The target was a cadherin domain-containing protein.

Target sequence: MKLNDFLKTELLGNKFLAVKGYSEVLDRETQKLSAYRLNVSIQDESSDFFMEMIQVKVNNVAPSLSVQDLKNNKTTPVLLQDLNVGQFNGNLWFSCADVLPANK

Starting minibinder sequence: SSLFDEEAFKALIREIEEKSGKKELAKMLRELHKKVSKKVSSPEELENKNRIIFKYMFDFNKRNQ

Modelled complex:
Amino acid sequence: MKLNDFLKTELLGNKFLAVKGYSEVLDRETQKLSAYRLNVSIQDESSDFFMEMIQVKVNNVAPSLSVQDLKNNKTTPVLLQDLNVGQFNGNLWFSCADVLPANK
Amino acid sequence: SSLFDEEAFKALIREIEEKSGKKELAKMLRELHKKVSKKVSSPEELENKNRIIFKYMFDFNKRNQ
């Protein structure tokens, strides 16, 4: 059963701003890098979520925008490849497959 | 008939309430379903209902961070 049918990523719009840089997600058992997390501001003015912040899990250990490209003292326009949203026990989660540069 | 999958929505609410104990969220989602038309006859109505559900869950999560 798809409990996430009511949550549509299209409602976030298509303009995103990375705020600061990546944080690492380590596999608990191996302590190896398994993903990144990124704080993202929603910048599409037509979205009900305009100016809201989401934390996106990046399921890619070598994202197209590198750790060096995203710095903790700046914001960077980004595209989020295959952005998904869901819930677990009422807690929202967000994920993507890659983070790419955007012109805006 | 309705474009909104009411049975899936009720199952979502039950899972939230039973597994997380978030009775306030479950109650408010039930109230949203009653306040926003239960029968959804157009894609525009479906989008509007989905937007209201998503926004409420988002705001609830933000308040309970």
């Amino acid at each position: 059963m798809k409990l996430n049918d009511f949550l549509k990523t299209e409602l976030l719009g298509n303009k995103f701003l990375a705020v600061k840089g990546y944080s690492e997600v380590l596999d608990r058992e191996t302590q190896k890098l398994s993903a990144y997390r990124l704080n993202v501001s929603i910048q599409d003015e037509s979205s009900d979520f305009f100016m809201e912040m989401i934390q996106v899990k990046v399921n890619n250990v070598a994202p197209s925008l590198s750790v060096q490209d995203l710095k903790n003292n700046k914001t960077t326009p980004v595209l989020l490849q295959d952005l998904n949203v869901g819930q677990f026990n009422g807690n929202l989660w967000f994920s993507c497959a890659d983070v790419l540069p955007a012109n805006k | 008939s309705s474009l909104f999958d009411e049975e899936a929505f009720k199952a979502l609410i039950r899972e939230i309430e039973e597994k997380s104990g978030k009775k306030e969220l479950a109650k408010m989602l039930r109230e949203l379903h009653k306040k926003v038309s239960k029968k959804v006859s157009s894609p525009e109505e479906l989008e509007n209902k989905n937007r209201i559900i998503f926004k409420y869950m988002f705001d609830f999560n933000k308040r309970n961070q």

All structures and effects on binding described here were computational predictions, not measurements.

The first design, Asn50Ser + Arg51Ile, was predicted to be deleterious relative to its parent, the starting binder. Ile51 still touched target Leu11 and Asp48 but could not form arginine's salt bridge to Asp48, and binder Lys55 lost its bridge to target Glu52. Position 50 remained peripheral, so lost charge pairing was a plausible cause.

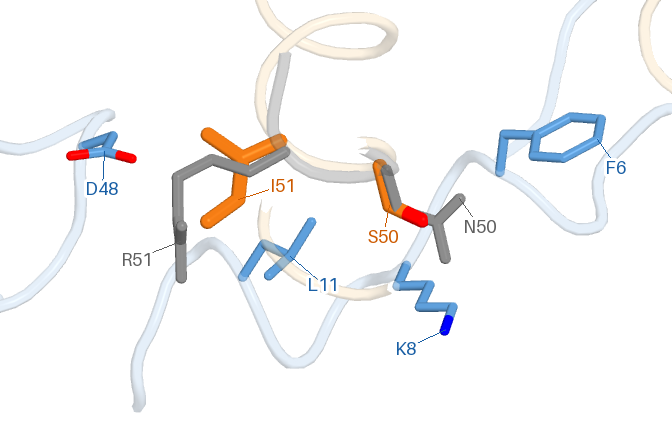
Asn50Ser + Arg51Ile near target Phe6, Lys8, Leu11 and Asp48, with old side chains gray, new ones orange and target residues blue. Each close-up shows one of several predicted models, with close polar atoms joined by dashes; the text follows the consensus of the predictions, so the two can differ.

Asn50Met + Lys62His was predicted to be strongly deleterious. Met50 settled against target Phe6 and Lys8, while His62 traded a salt bridge with target Glu52 for a hydrogen bond to the Met53 backbone. In helix 1 of the binder, Ala8 and Glu15 lost their contacts with target Phe6 and Leu3, respectively.

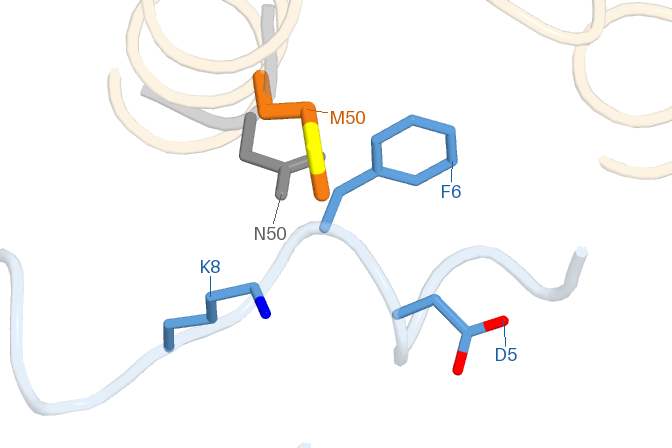
Asn50Met beside target Asp5, Phe6 and Lys8.

For Lys19His + Phe54Trp, the predicted effect was strongly deleterious. The complex could not be modelled reliably, leaving the new contacts unknown. Lys19 had only grazed target Asn89, whereas Phe54 had sat among hydrophobic target residues including Leu7, Leu11, Phe49 and Leu92, where tryptophan may have been too bulky.

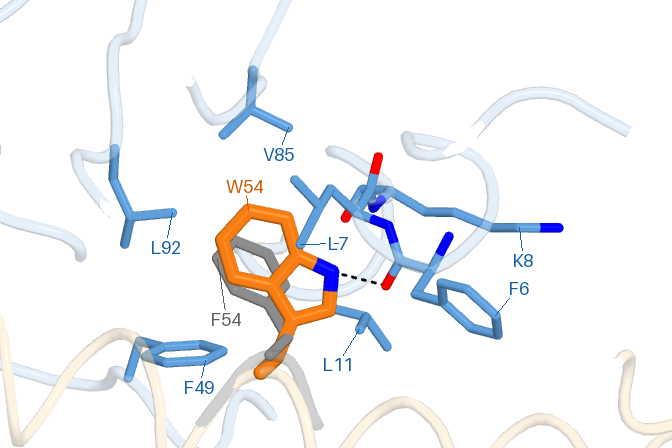
Phe54Trp with target Leu7, Leu11, Phe49, Val85 and Leu92.

Phe9Asp + Glu15Met, in helix 1, was predicted to be strongly deleterious. Asp9 scarcely reached target Phe6, which also lost binder Phe4 and Ala8 as partners while gaining Lys49 and Asn50. Met15 gave up the contact with target Leu3. A carboxylate was probably a poor replacement for a ring beside this aromatic residue.

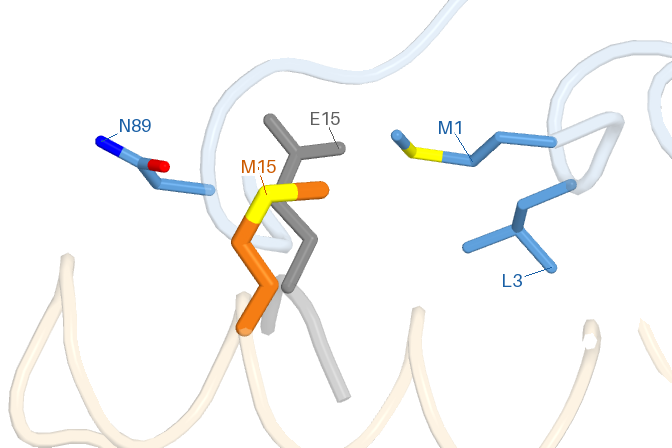
Glu15Met with target Met1, Leu3 and Asn89.

Asn50Arg + Phe58Trp, in helix 3, had a deleterious predicted effect. Trp58 kept phenylalanine's contacts and added target Leu12 and Ile42, but the salt bridge from binder Lys55 to target Glu52 disappeared. Arg50 hydrogen-bonded to the backbone of target Asp5 while bringing a positive charge near Lys8. These electrostatic changes may have outweighed the added packing.

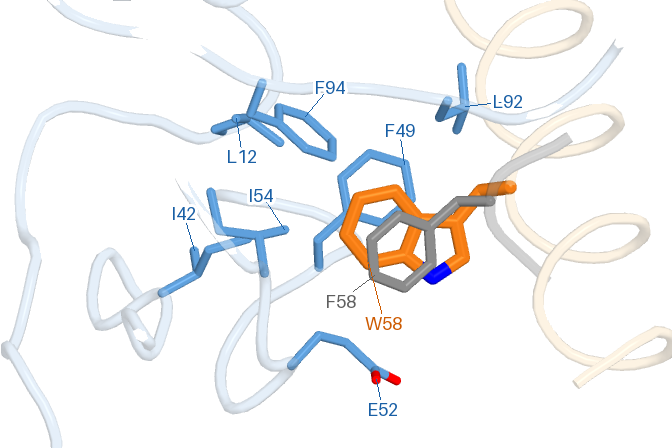
Phe58Trp among target Leu12, Ile42, Phe49, Ile54 and Phe94.

Leu12Phe + Phe54Met was predicted to be beneficial, and this design became the parent. Phe12 retained target Leu3, Phe6 and Gln87 and also reached Leu7. Met54 kept target Leu7, Leu11, Leu12 and Phe49, gained Lys8 and released Val85, Leu92 and Phe94. The larger ring and flexible methionine may have fitted this hydrophobic surface better, although neither edit was tested alone.

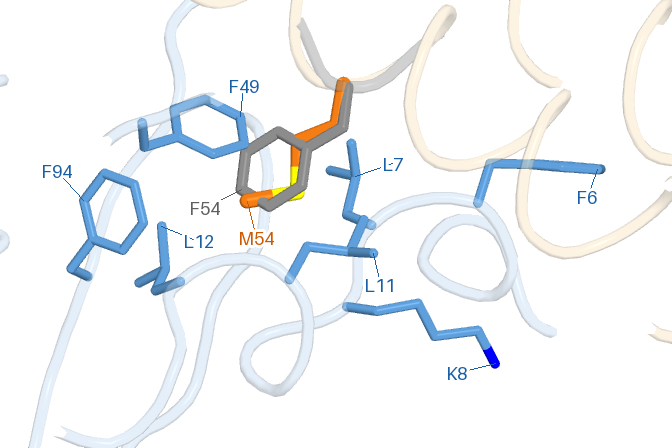
Phe54Met among target Leu7, Lys8, Leu11, Leu12 and Phe49.

On the new parent, Lys55Leu + Phe58Trp was predicted to be deleterious. Leu55 lay against target Asp48 and Phe49 but had no charge to pair with Glu52. Trp58 added target Leu12 and Phe94 to its neighbours, so broader packing here again came without an overall gain.

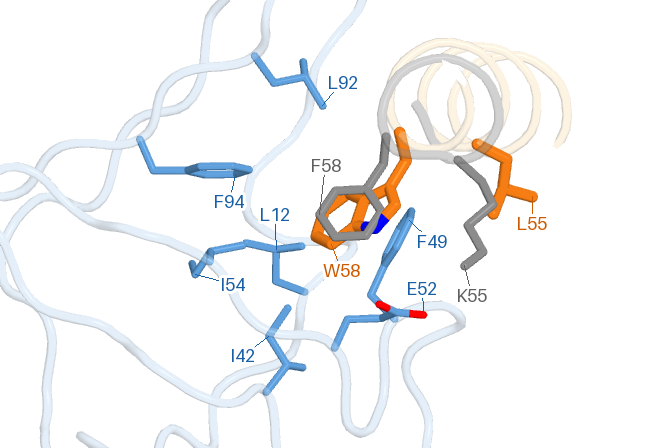
Lys55Leu + Phe58Trp with target Leu12, Phe49, Glu52 and Phe94.

The prediction for Lys19Tyr + Met57Arg was strongly deleterious. Met57 had touched target Gln87, Gly90 and Leu92; arginine kept only Leu92, and Tyr19 found no stable partner. Binder Ile16, Ser20 and Lys22 also lost interactions with target Asn89 and Gly90, suggesting a loosened hold on that loop.

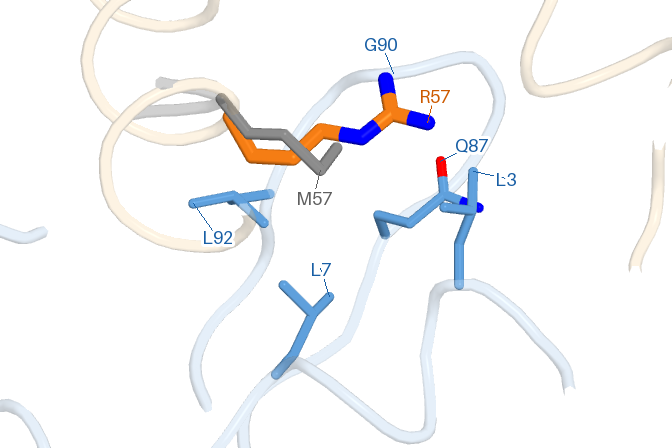
Met57Arg near target Gln87, Gly90 and Leu92.

Ser2Pro + Asn61Gln was predicted to be beneficial, and both edits were carried into the parent. Gln61 gave up a hydrogen bond to the backbone of target Gly90, kept the one to Leu92, and now rested against Leu92 as well as Asn91. Its extra reach may have helped. Position 2 made no lasting contact in either form, but an indirect effect of proline could not be excluded.

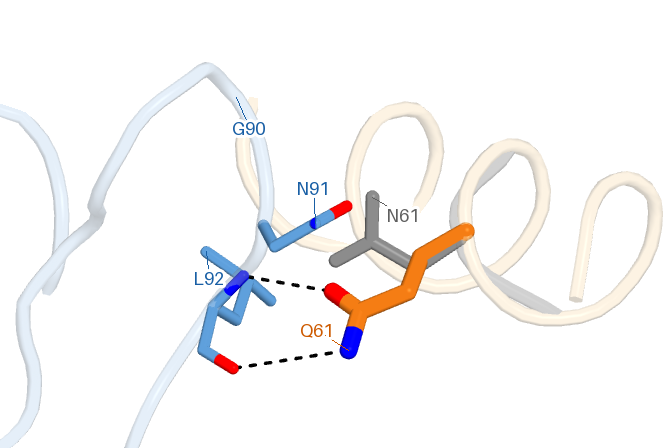
Asn61Gln beside target Gly90, Asn91 and Leu92.

Leu46Ala + Asp59Asn was predicted to be deleterious. Asn59 removed a negative charge near target Glu52, and binder Lys55 gained a hydrogen bond to the backbone of target Asp48. Position 46 lay off the interface before and after. The contacts did not explain this result.

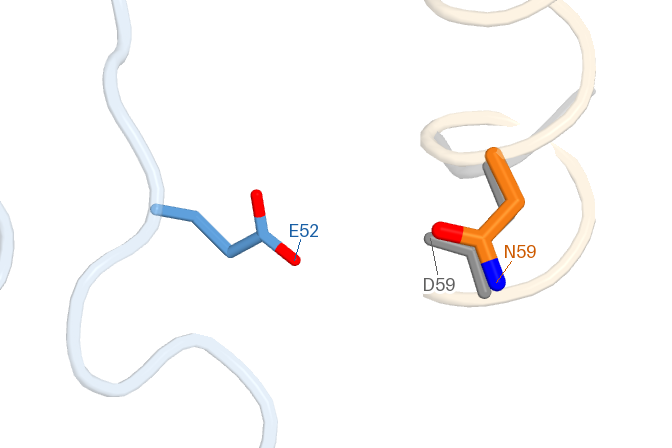
Asp59Asn with target Glu52.

With Glu15Lys + Arg51Ile, the predicted effect was strongly deleterious. Ile51 reduced the salt bridge with target Asp48 to simple packing, and Lys15 lost glutamate's marginal contact with target Met1 and Leu3. Helix 1 also loosened, as binder Ala11, Phe12 and Ile16 parted from target Met1, Leu7 and Gln87, respectively.

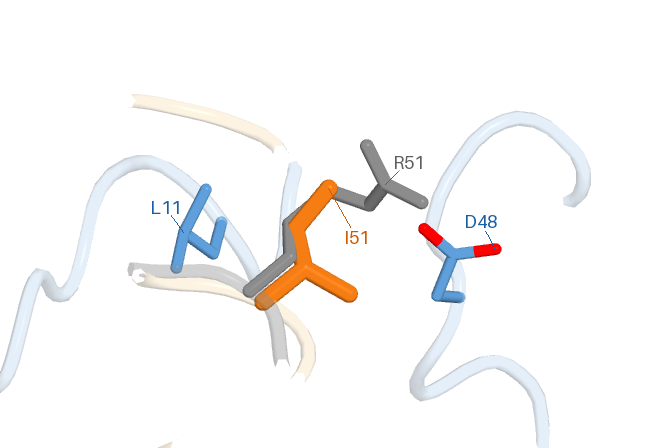
Arg51Ile beside target Leu11 and Asp48.

Ile53Leu + Lys55Tyr was predicted to be deleterious. Leu53 made fuller contact with target Phe6, while Tyr55 replaced the salt bridge to target Glu52 with a hydrogen bond. Binder Phe58 lost target Ile54. An uncharged donor may have been an incomplete substitute for lysine at this acidic patch.

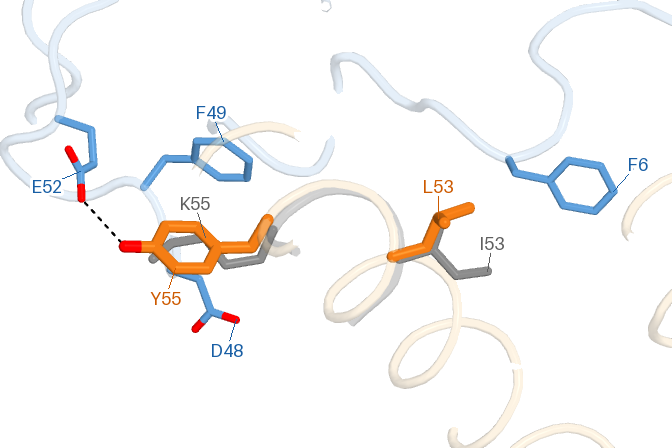
Ile53Leu + Lys55Tyr with target Phe6, Asp48, Phe49 and Glu52.

Repeated on the current parent, Asn50Ser + Arg51Ile was predicted to be strongly deleterious. Ser50 now hydrogen-bonded to the backbone of target Phe6 and touched Lys8, but the salt bridge to target Asp48 was again lost. Binder Ala8 and Phe12 also left target Phe6, and binder Ala11 left target Met1, which may explain the larger penalty this time.

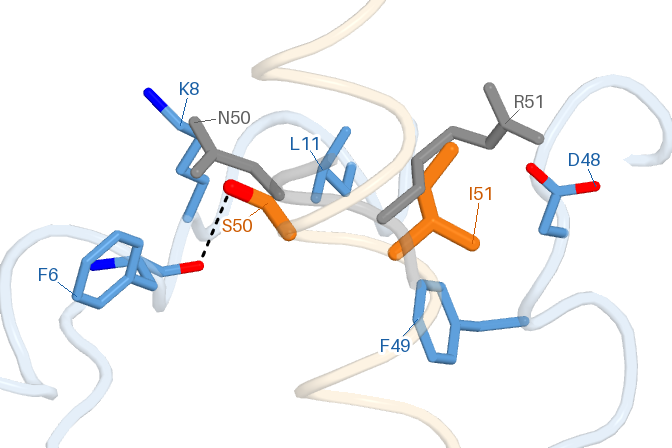
Asn50Ser + Arg51Ile with target Phe6, Lys8, Leu11 and Asp48.

Lys55Phe + Phe58Ile had a strongly deleterious predicted effect. Phe55 retained only target Phe49, losing Asp48 and the salt bridge to Glu52. The smaller Ile58 kept target Phe49 and Leu92 but no longer reached Glu52 or Ile54. The pair thus removed both charge pairing and packing from one patch.

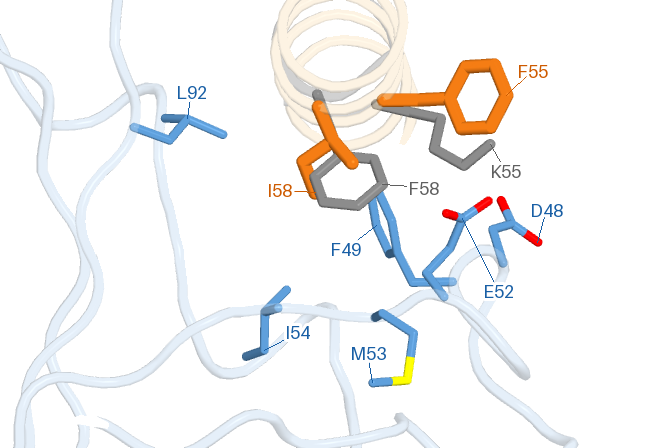
Lys55Phe + Phe58Ile near target Asp48, Phe49, Glu52 and Ile54.

Asp59Arg + Gln61Met was predicted to be strongly deleterious. Despite its opposite charge, Arg59 formed no stable pair with target Glu52. Met61 still touched target Leu92 but lost Asn91 and lacked an amide to bond to the Leu92 backbone, a likely cost. Binder Lys55 switched its salt bridge from target Glu52 to Asp48.

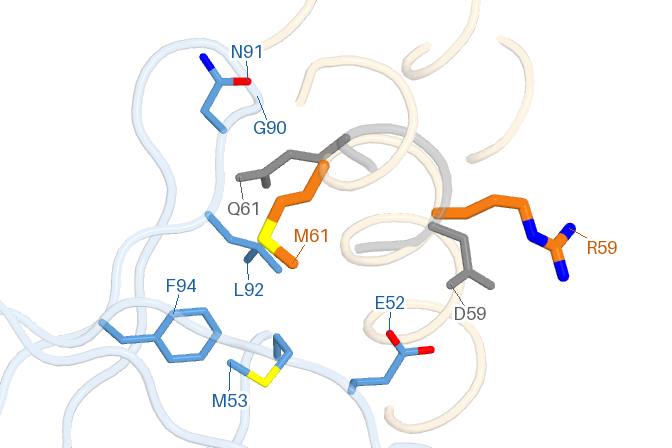
Asp59Arg + Gln61Met with target Glu52, Asn91 and Leu92.

Asn50Phe + Phe58Tyr was predicted to be neutral, and the parent was retained. Phe50 lay against target Phe6 and Lys8, and Tyr58 hydrogen-bonded to target Glu52 and the Met53 backbone. These gains may have been offset by lost contacts with target Ile54 and Met1 and the loss of binder Lys55's salt bridge.

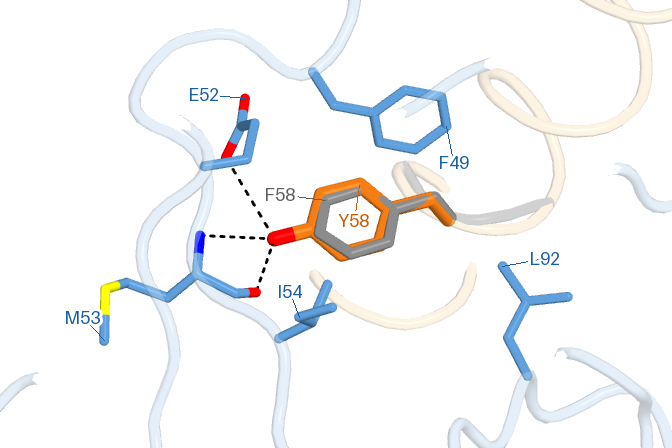
Phe58Tyr among target Phe49, Glu52, Met53, Ile54 and Leu92.

The best design overall carried Ser2Pro + Leu12Phe + Phe54Met + Asn61Gln. Together these edits were predicted to be strongly beneficial relative to the starting binder, and the interface was modelled with confidence.

Final sequence: SPLFDEEAFKAFIREIEEKSGKKELAKMLRELHKKVSKKVSSPEELENKNRIIMKYMFDFQKRNQ

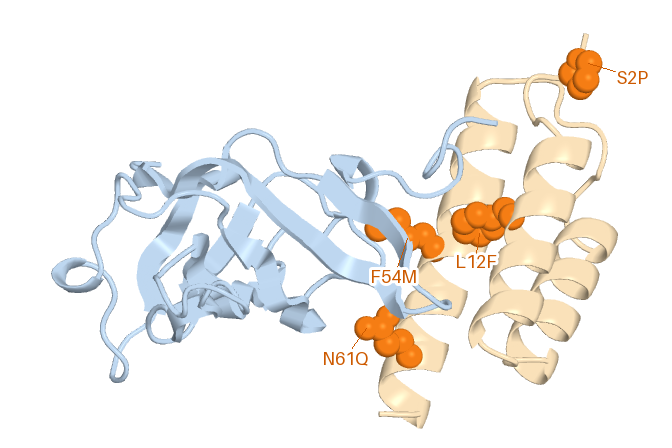
The final complex, with the target pale blue, the binder pale orange and side chains that differ from the start as orange spheres.

The predictions favored a hydrophobic centre with polar anchors at its edges, although paired edits made each position's preference an inference. In binder helix 1, they favored aromatic rings at positions 9 and 12 against target Phe6. In helix 3, they favored methionine at 54 and 57 against the target's leucines, and phenylalanine or tyrosine at 58 beside target Phe49 and Leu92. At the edges, binder Arg51, Lys55 and Lys62 supplied positive charge for target Asp48 and Glu52, while binder Lys22 and Gln61 supplied hydrogen bonds to the target segment from Asn89 to Leu92. The predictions argued against tryptophan at binder position 54 or 58, isoleucine at 58, charge at 9 or 57, removal of the amide at 61, and replacement of the three basic anchors, even where new contacts formed.